# Fitting a nanobody to a TIGR01244 family sulfur transferase

How does a binder grip a surface that offers so little to hold? This site, on a TIGR01244 family sulfur transferase from Sphingomonadaceae, is mostly helical and rich in alanine, proline and glycine, with charged residues among them. Such small residues bury little area individually, so a binder has to collect what it can from close fit and hydrogen bonds.

Target sequence: MHRQLDEKTLVNGQISPGDVPALKQLGVTLIVNNRPDGEDVGQPCGDEIEAAAKAAGIEYRHVPIARGMGPSDVEAMREAIHSTGDGKLFAFCRSGNRSALAWAVAKSEDGMSRDELNRLAGEAGFDLGPVAHLLRD

Starting nanobody (VHH): QVQLQESGGGLVQAGGSLRLSCAGSGRTSSIIVMAWFRQAPGKEREFVSSIFWSDGLTVYRDSVKGRFTIARDNAANAVYLQMNSLKPEDTAVYYCAAPLRGDRNLYWGQGTQVTVSS

Backbone model:
């Protein structure tokens, strides 16, 4: 159901409205949807995932990343991470990859080293190569 | 494969009360949380309240806290929304909704009209 990037950050590929209430029991307080609506046939509508999140008492943000990550996407991801408080952030896109990359760049801007980011992402099964040039020492 | 049916709506004076019901049929064992949403004309649908099936955890939108109470009747497979101290701004169509475990669908009832006159 999910892969863990750090103590407060979970990622996965596409979820459905029916998956959302279980995230509450994992301690998730914020869902970030990194996937544009309409990428694939049969893709769940983001509005229905948002409704399910509200019903479960989970905050919801849509930060779609289509092709390449811009400064505003990174800032939105940073703000989401900072606003999570004591709970956990759950981010998703099609496969989880865009969400993991966005997390890595956001954490790098907060001062996490490239080596630590590569270690955490690698343990979760993600390759940070596509954003390596954006990560700080 | 769950059907949700709302009832209990109507016309009421400001300050009055109504009790809405949502009855589920079909695969009700897959329900994890049952929620009320509402939609006023020209506005986006908004969350009102919900209750978790397993532990009874309740969630309320801030503007209804203290006035609305959600409750579950295990024997009837139903959820109730007791609405007290009603205000004209509570006027809306009220919808029951439930996500089902392992299902890609969010299931909605047909809605029940609540009209609060001043």
């Amino acid at each position: 159901m999910h892969r863990q990037l750090d103590e407060k950050t979970l990622v996965n590929g596409q979820i459905s409205p029916g998956d959302v209430p279980a995230l509450k029991q994992l301690g998730v307080t914020l869902i970030v949807n990194n996937r544009p609506d309409g990428e694939d046939v049969g893709q769940p509508c983001g509005d229905e995932i948002e409704a399910a999140a509200k019903a479960a008492g989970i905050e919801y943000r849509h930060v779609p990343i289509a092709r390449g990550m811009g400064p505003s996407d990174v800032e939105a991801m940073r703000e989401a991470i900072h606003s999570t408080g004591d709970g956990k952030l759950f981010a998703f896109c099609r496969s989880g990859n865009r969400s993991a990359l966005a997390w890595a760049v956001a954490k790098s801007e907060d001062g996490m080293s490239r080596d630590e980011l590569n270690r955490l992402a690698g343990e979760a099964g993600f390759d940070l190569g596509p954003v390596a040039h954006l990560l700080r020492d | 494969q769950v059907q949700l049916q709302e009832s209990g709506g109507g016309l009421v004076q400001a300050g009055g009360s109504l009790r809405l019901s949502c009855a589920g049929s079909g695969r009700t064992s897959s329900i994890i949380v049952m929620a009320w949403f509402r939609q006023a004309p020209g506005k986006e649908r908004e969350f009102v309240s919900s209750i978790f099936w397993s532990d009874g955890l309740t969630v309320y939108r801030d503007s209804v806290k203290g006035r609305f109470t959600i409750a579950r009747d295990n024997a009837a497979n139903a959820v109730y929304l007791q609405m007290n101290s009603l205000k004209p701004e509570d006027t809306a169509v009220y919808y029951c909704a439930a996500p089902l475990r392992g299902d890609r669908n969010l299931y909605w009832g047909q809605g029940t009209q609540v009209t609060v006159s001043s």

None of these nanobodies has been made or assayed, and all structures and binding effects are computed. Residues are numbered sequentially along each chain, without an antibody numbering scheme. Each round makes a mutation in the current lead, the best design so far, which at first is the starting nanobody.

## Round 1: I32F

The binder's I32, in CDR1, rests against the target's P21. What happens when an aromatic ring takes its place?

The mutation is predicted to weaken binding sharply, and the current lead stays. No reliable bound arrangement emerges, so the new contacts are unknown. Aromatic rings often stack well on proline, but this position may lack the room.

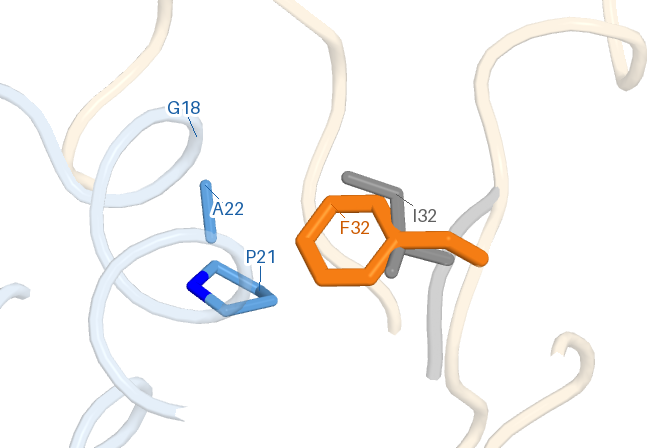
I32F, overlaid on the lead's pose near target G18, P21 and A22, with the old side chain gray, the new one orange and target residues blue. Dashes in these pictures mark polar contacts in a single prediction; a bond that most other predictions lack is treated as absent in the text.

## Round 2: F52V

In CDR2, F52 lies against the target's K24 and A56. How does a compact valine fare here?

Predicted binding falls steeply, and the variant has no dependable placement on the target. Valine remains hydrophobic, but probably cannot span the lysine and the alanine as the ring does.

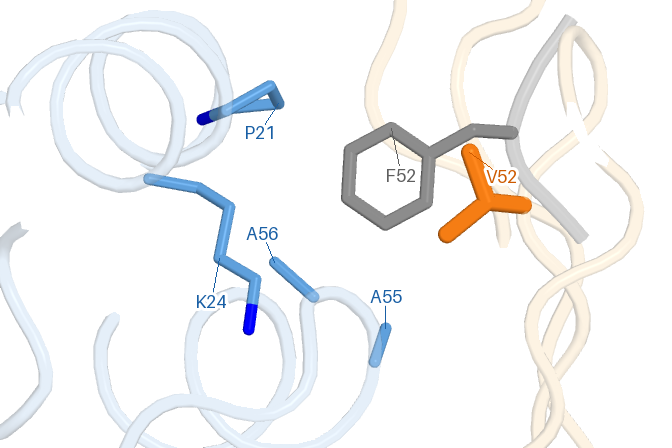
F52V shown with target P21, K24, A55 and A56.

## Round 3: G56D

The binder's G56, also in CDR2, makes no steady contact with the target. What does an aspartate do there?

It is predicted to weaken binding greatly, leaving the docking uncertain. Contacts do not explain this result. Glycine can adopt backbone angles that other residues find costly, so the loop's shape may depend on it.

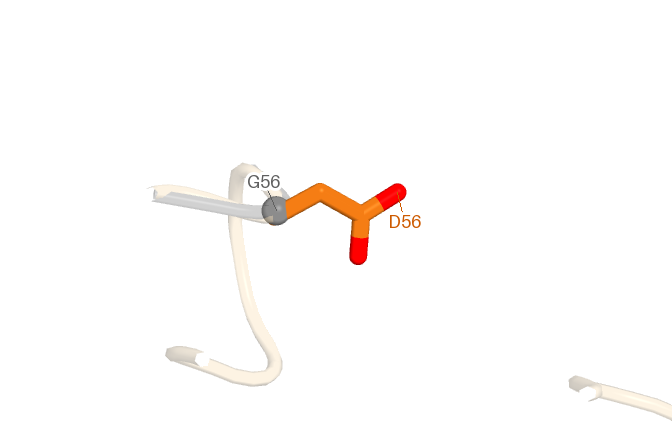
G56D, overlaid on the lead's pose, with no target residue close enough to draw.

## Round 4: P99D

P99, in CDR3, sits against the target's P21. What follows from exchanging its ring for an acidic side chain?

Binding is predicted to be far weaker, and the complex cannot be modelled with confidence. A likely cause is that aspartate must shed water beside a nonpolar ring that offers its charge no partner.

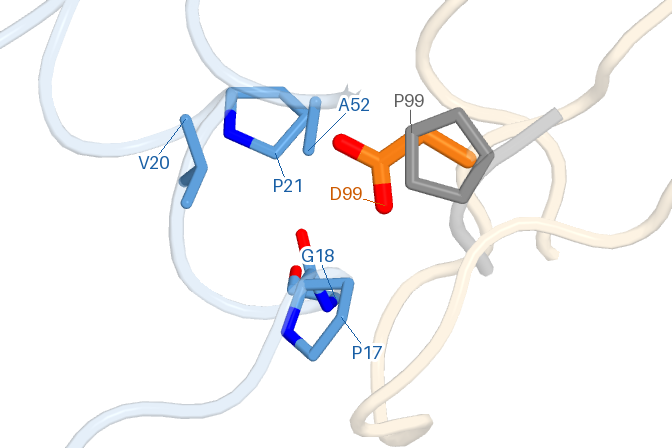
P99D, overlaid on the lead's pose near target P17, G18, V20, P21 and A52.

## Round 5: F52M

Methionine is longer and more flexible than valine. How does it do in place of F52, against the target's K24 and A56?

The model again predicts a large loss of binding, with no trustworthy pose. Reach alone seems insufficient, perhaps because a flexible chain lacks the ring's broad, rigid face.

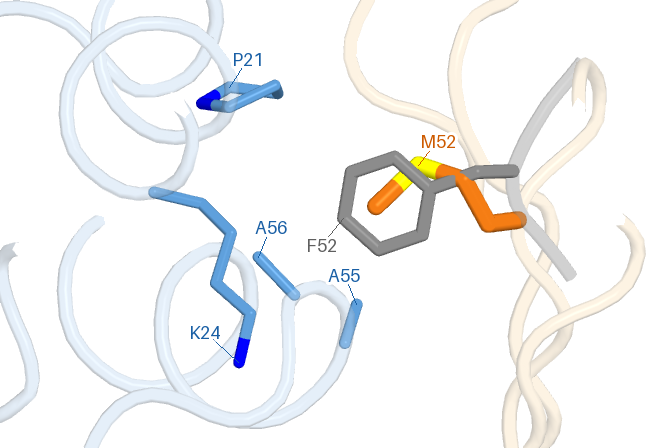
F52M shown with target P21, K24, A55 and A56.

## Round 6: V33A

V33, in CDR1, is another binder residue touching the target's P21. What is the effect of trimming it to alanine?

The trim is predicted to weaken binding severely, and the nanobody's position becomes uncertain. Removing valine's methyl branches plausibly opens a gap beside the proline.

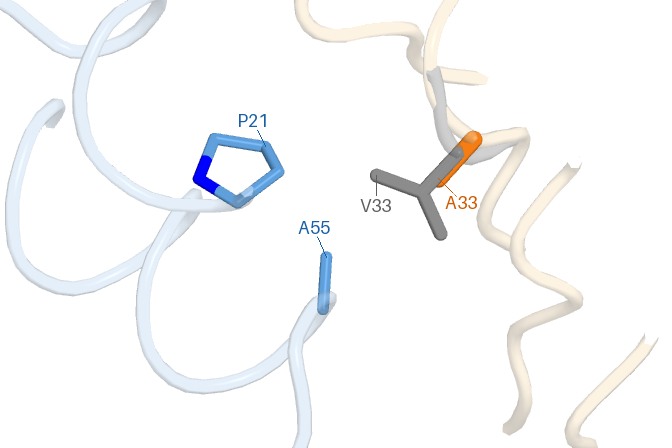
V33A, overlaid on the lead's pose near target P21 and A55.

## Round 7: P99A

Alanine would leave a small, uncharged side chain where P99 meets the target's P21. How does it compare?

It too is predicted to bind much more weakly, without a convincing pose. Charge therefore cannot be the only difficulty at this position. Both alanine and aspartate offer less nonpolar surface than proline, which may be their shared shortcoming.

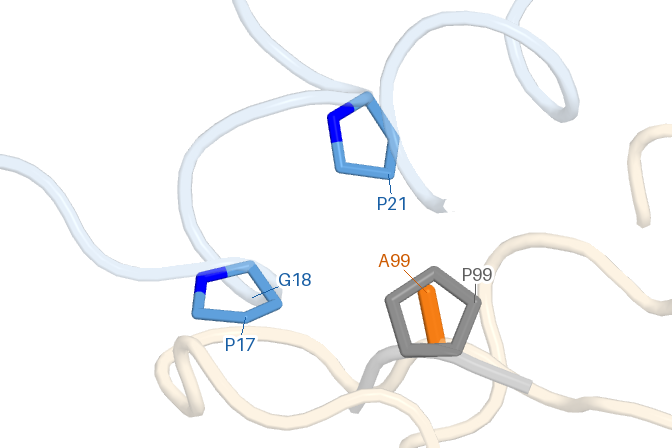
P99A, overlaid on the lead's pose near target P17, G18 and P21.

## Round 8: R104N

R104, in CDR3, donates a hydrogen bond to the backbone of the target's G42. What changes with asparagine, which is also a donor?

Expected binding drops a long way, and no clear binding mode remains. Asparagine is much shorter and has no charge, so it may fail to reach or hold that backbone.

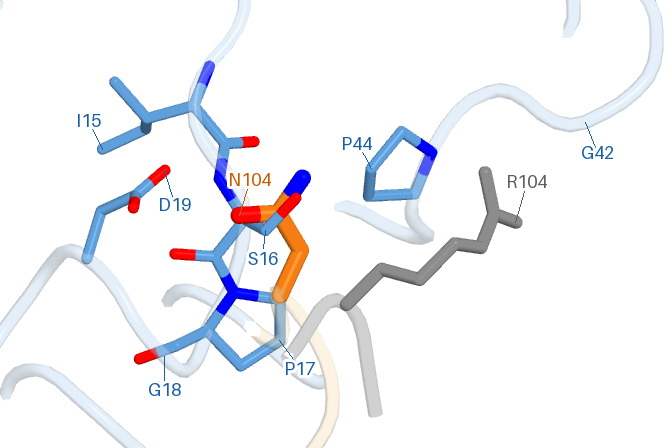
R104N, overlaid on the lead's pose near target S16, P17, G18, D19, G42 and P44.

## Round 9: F52L

Leucine offers a bulky, branched alternative to the F52 ring that touches the target's K24 and A56. How does it perform?

A heavy loss of binding is predicted, with the docking unresolved. Valine, methionine and leucine have now fared alike, suggesting that this spot needs the ring's size or flatness as well as its hydrophobicity.

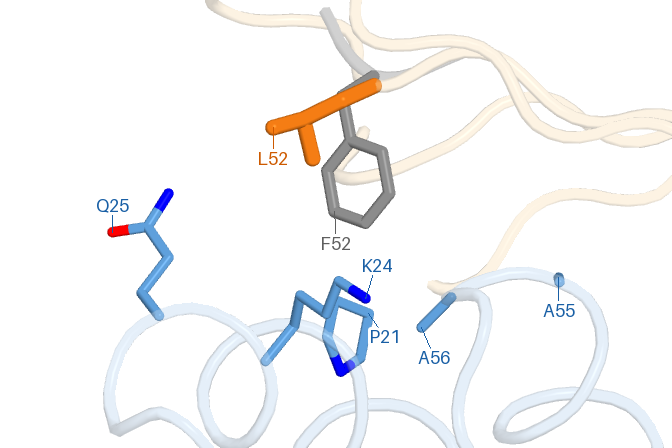
F52L shown with target P21, K24, Q25, A55 and A56.

## Round 10: R101G

The binder's R101, in CDR3, only grazes the target's G18. What happens when its side chain is removed?

The removal is predicted to weaken binding markedly, and no reliable complex is found. So faint a contact does not account for this. Glycine might loosen CDR3, or the lost positive charge might matter near the target's acidic residues.

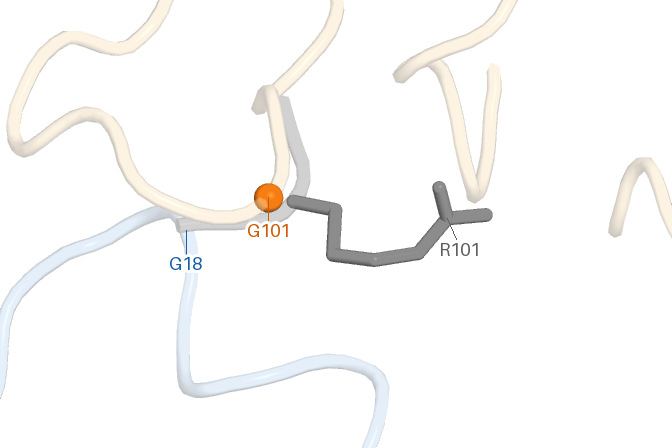
R101G, overlaid on the lead's pose near target G18.

## Round 11: S50P

S50, at the start of CDR2, nestles against the target's A55 and hydrogen bonds to its backbone. What does proline do here?

Modelled binding is far weaker, and the pose is in doubt. Proline has no hydroxyl for that hydrogen bond, and it may also distort the binder's strand.

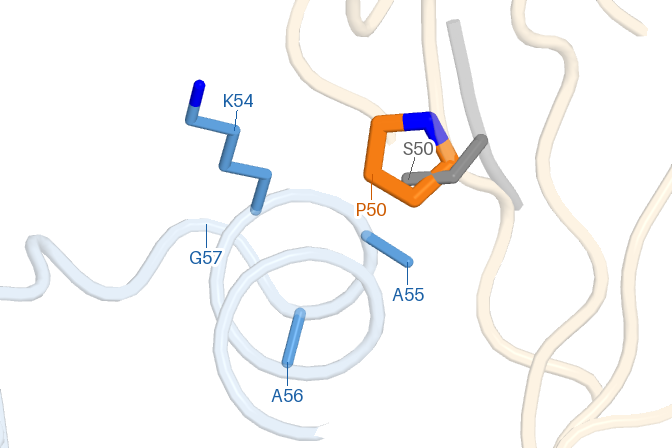
S50P, overlaid on the lead's pose near target K54, A55, A56 and G57.

## Round 12: S50F

Phenylalanine trades the S50 hydrogen bond to the target's A55 for a large nonpolar surface. How does the trade work out?

It is predicted to weaken binding drastically, with no credible docking. Like proline, the ring cannot replace the hydroxyl, and it probably crowds a close approach to the target's helix.

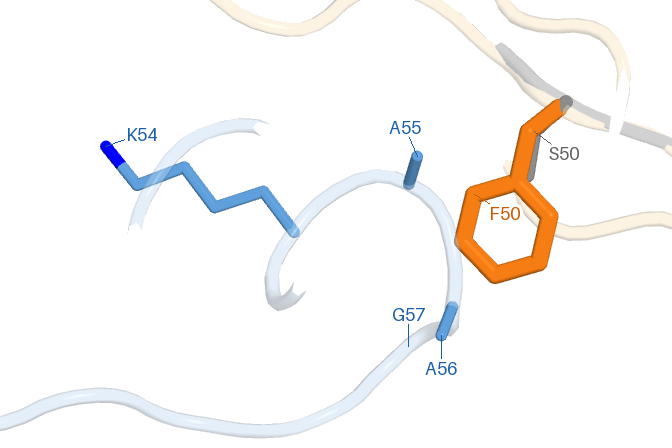
S50F, overlaid on the lead's pose near target K54, A55, A56 and G57.

## Round 13: L106P

L106, late in CDR3, leans on the target's P17 and E48. What is the result of placing proline there?

The prediction is for much weaker binding and an ill-defined complex. Proline has less reach than leucine and constrains the backbone, and either property could pull this stretch out of contact.

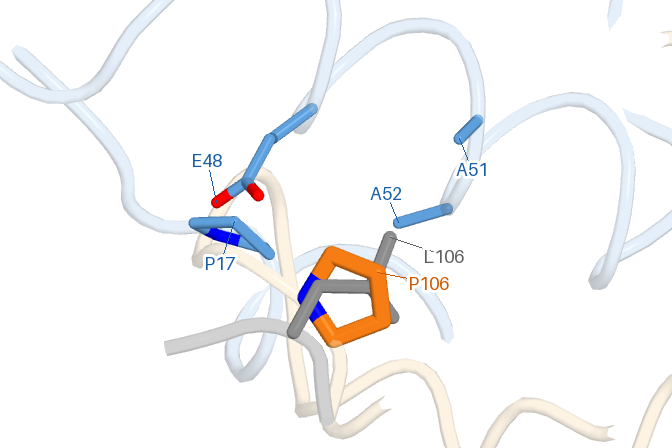
L106P, overlaid on the lead's pose near target P17, E48, A51 and A52.

## Round 14: I32W

Tryptophan brings a double ring to the spot where I32 meets the target's P21. How does the interface respond?

Binding is predicted to weaken greatly, and the variant finds no settled position. Taken with phenylalanine, this suggests that position 32 has little space for added bulk.

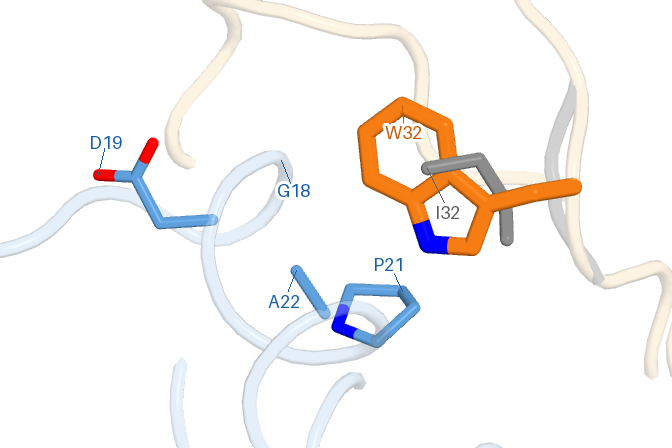
I32W, overlaid on the lead's pose near target G18, D19, P21 and A22.

## Round 15: S50L

Leucine is neither aromatic nor as restrictive as proline. How does it fare in place of S50, which bonds to the backbone of the target's A55?

Once more, a large predicted loss comes with an uncertain pose. Every replacement tried here is larger than serine and lacks its hydroxyl, so the effects of crowding and of the missing bond cannot be separated.

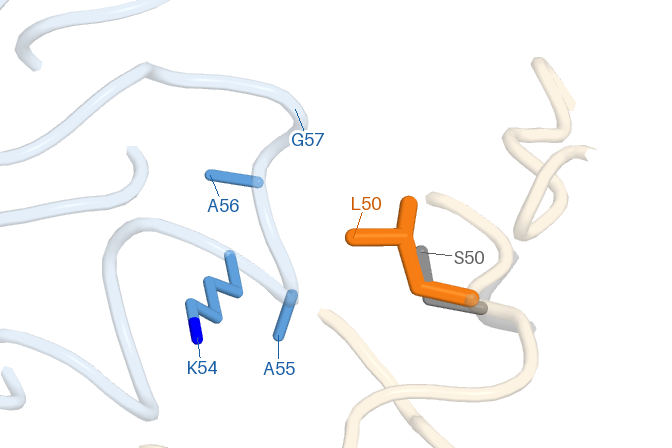
S50L, overlaid on the lead's pose near target K54, A55, A56 and G57.

## Round 16: R104Q

Glutamine extends a little farther than asparagine. What does it do in place of R104, the partner of the target's G42 backbone?

It is predicted to weaken binding substantially, and its contacts cannot be assigned. Neither amide substitutes for arginine, which points to length, charge or both as important in this design.

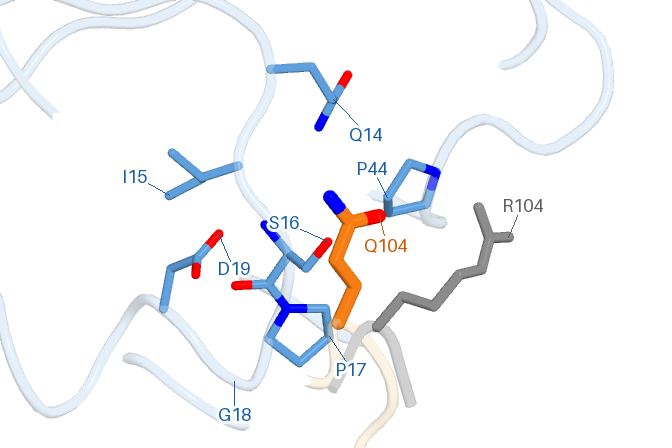
R104Q, overlaid on the lead's pose near target Q14, S16, P17, G18, D19 and P44.

## Round 17: I32S

Serine puts a small, polar side chain where I32 rests on the target's P21. What comes of that?

I32S is predicted to strengthen binding, and the variant becomes the current lead. S32 only brushes P21, while the binder's P99 gains a contact with the target's P17. Less bulk here may let the nanobody settle more closely elsewhere, which also fits the losses with phenylalanine and tryptophan.

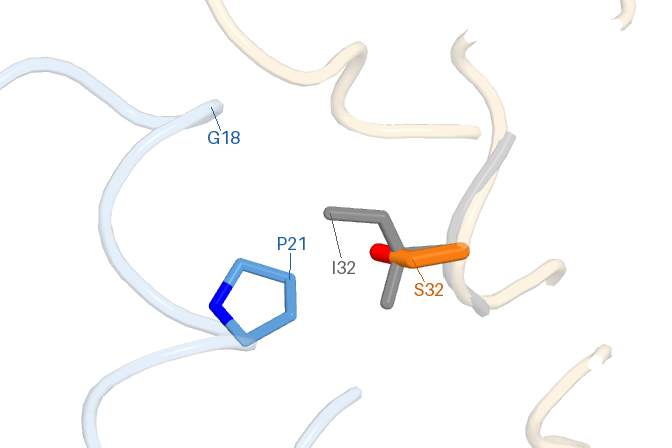
I32S shown with target G18 and P21.

## Round 18: P99I

In the current lead, which carries I32S, P99 touches the target's P17 and P21. How does isoleucine compare?

This mutation is predicted to strengthen binding further and is carried forward. I99 keeps the contact with P21, gives up P17 and reaches the target's A52. The binder's G102 also gains a backbone-to-backbone hydrogen bond with the target's G18.

A larger nonpolar side chain probably fills the space between the target's helices better, consistent with the losses for alanine and aspartate. Those were tried before I32S, however, and P99I is untested without it.

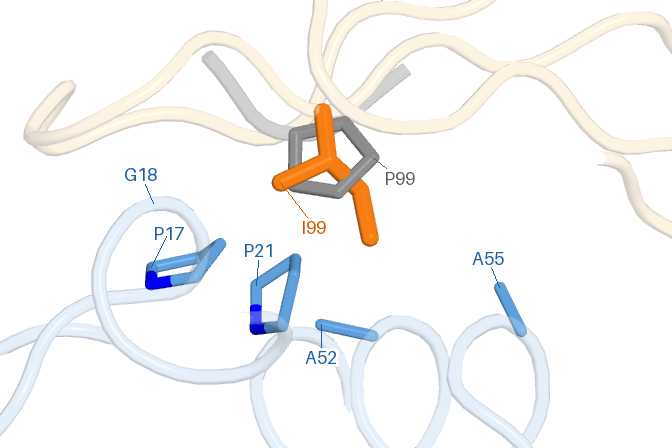
P99I shown with target P17, G18, P21, A52 and A55.

## The resulting design

The best design overall is I32S+P99I. It is predicted to bind far more strongly than the starting nanobody, and its interface is modelled with confidence.

Final sequence: QVQLQESGGGLVQAGGSLRLSCAGSGRTSSISVMAWFRQAPGKEREFVSSIFWSDGLTVYRDSVKGRFTIARDNAANAVYLQMNSLKPEDTAVYYCAAILRGDRNLYWGQGTQVTVSS

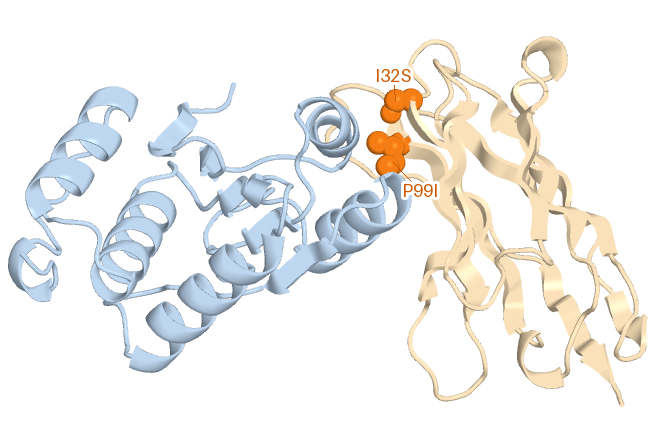
The whole final complex, with the target pale blue, the binder pale orange and the side chains changed by I32S+P99I as orange spheres.

## What this target wants from a binder

The predictions favor fitted nonpolar cover for the target's P21 and nearby alanines. On the binder, that means valine at 33 against P21 and A55, isoleucine at 99 against P21 and A52, and phenylalanine at 52 across P21, K24 and A56. L106 covers the target's P17, E48 and A51, while position 32 does best with a small serine.

The target's backbone supplies polar anchors: A55 bonds to the binder's S50, and G18 to the backbones of the binder's G102 and D103. The binder's F37, F47, V59 and W108 line the target's stretch from A51 to G57, and W108 also hydrogen bonds to the target's E48. These supporting residues were not varied, so their preferences are unknown.

Within the binder, the predictions argue against aromatic bulk at 32, alanine at 33, larger nonpolar residues at 50, nonaromatic replacements at 52, alanine or aspartate at 99, and proline at 106. They also favor keeping G56, R101 and R104, whose replacements in the starting design cause large predicted losses, even though none of them makes a steady target contact in the final model.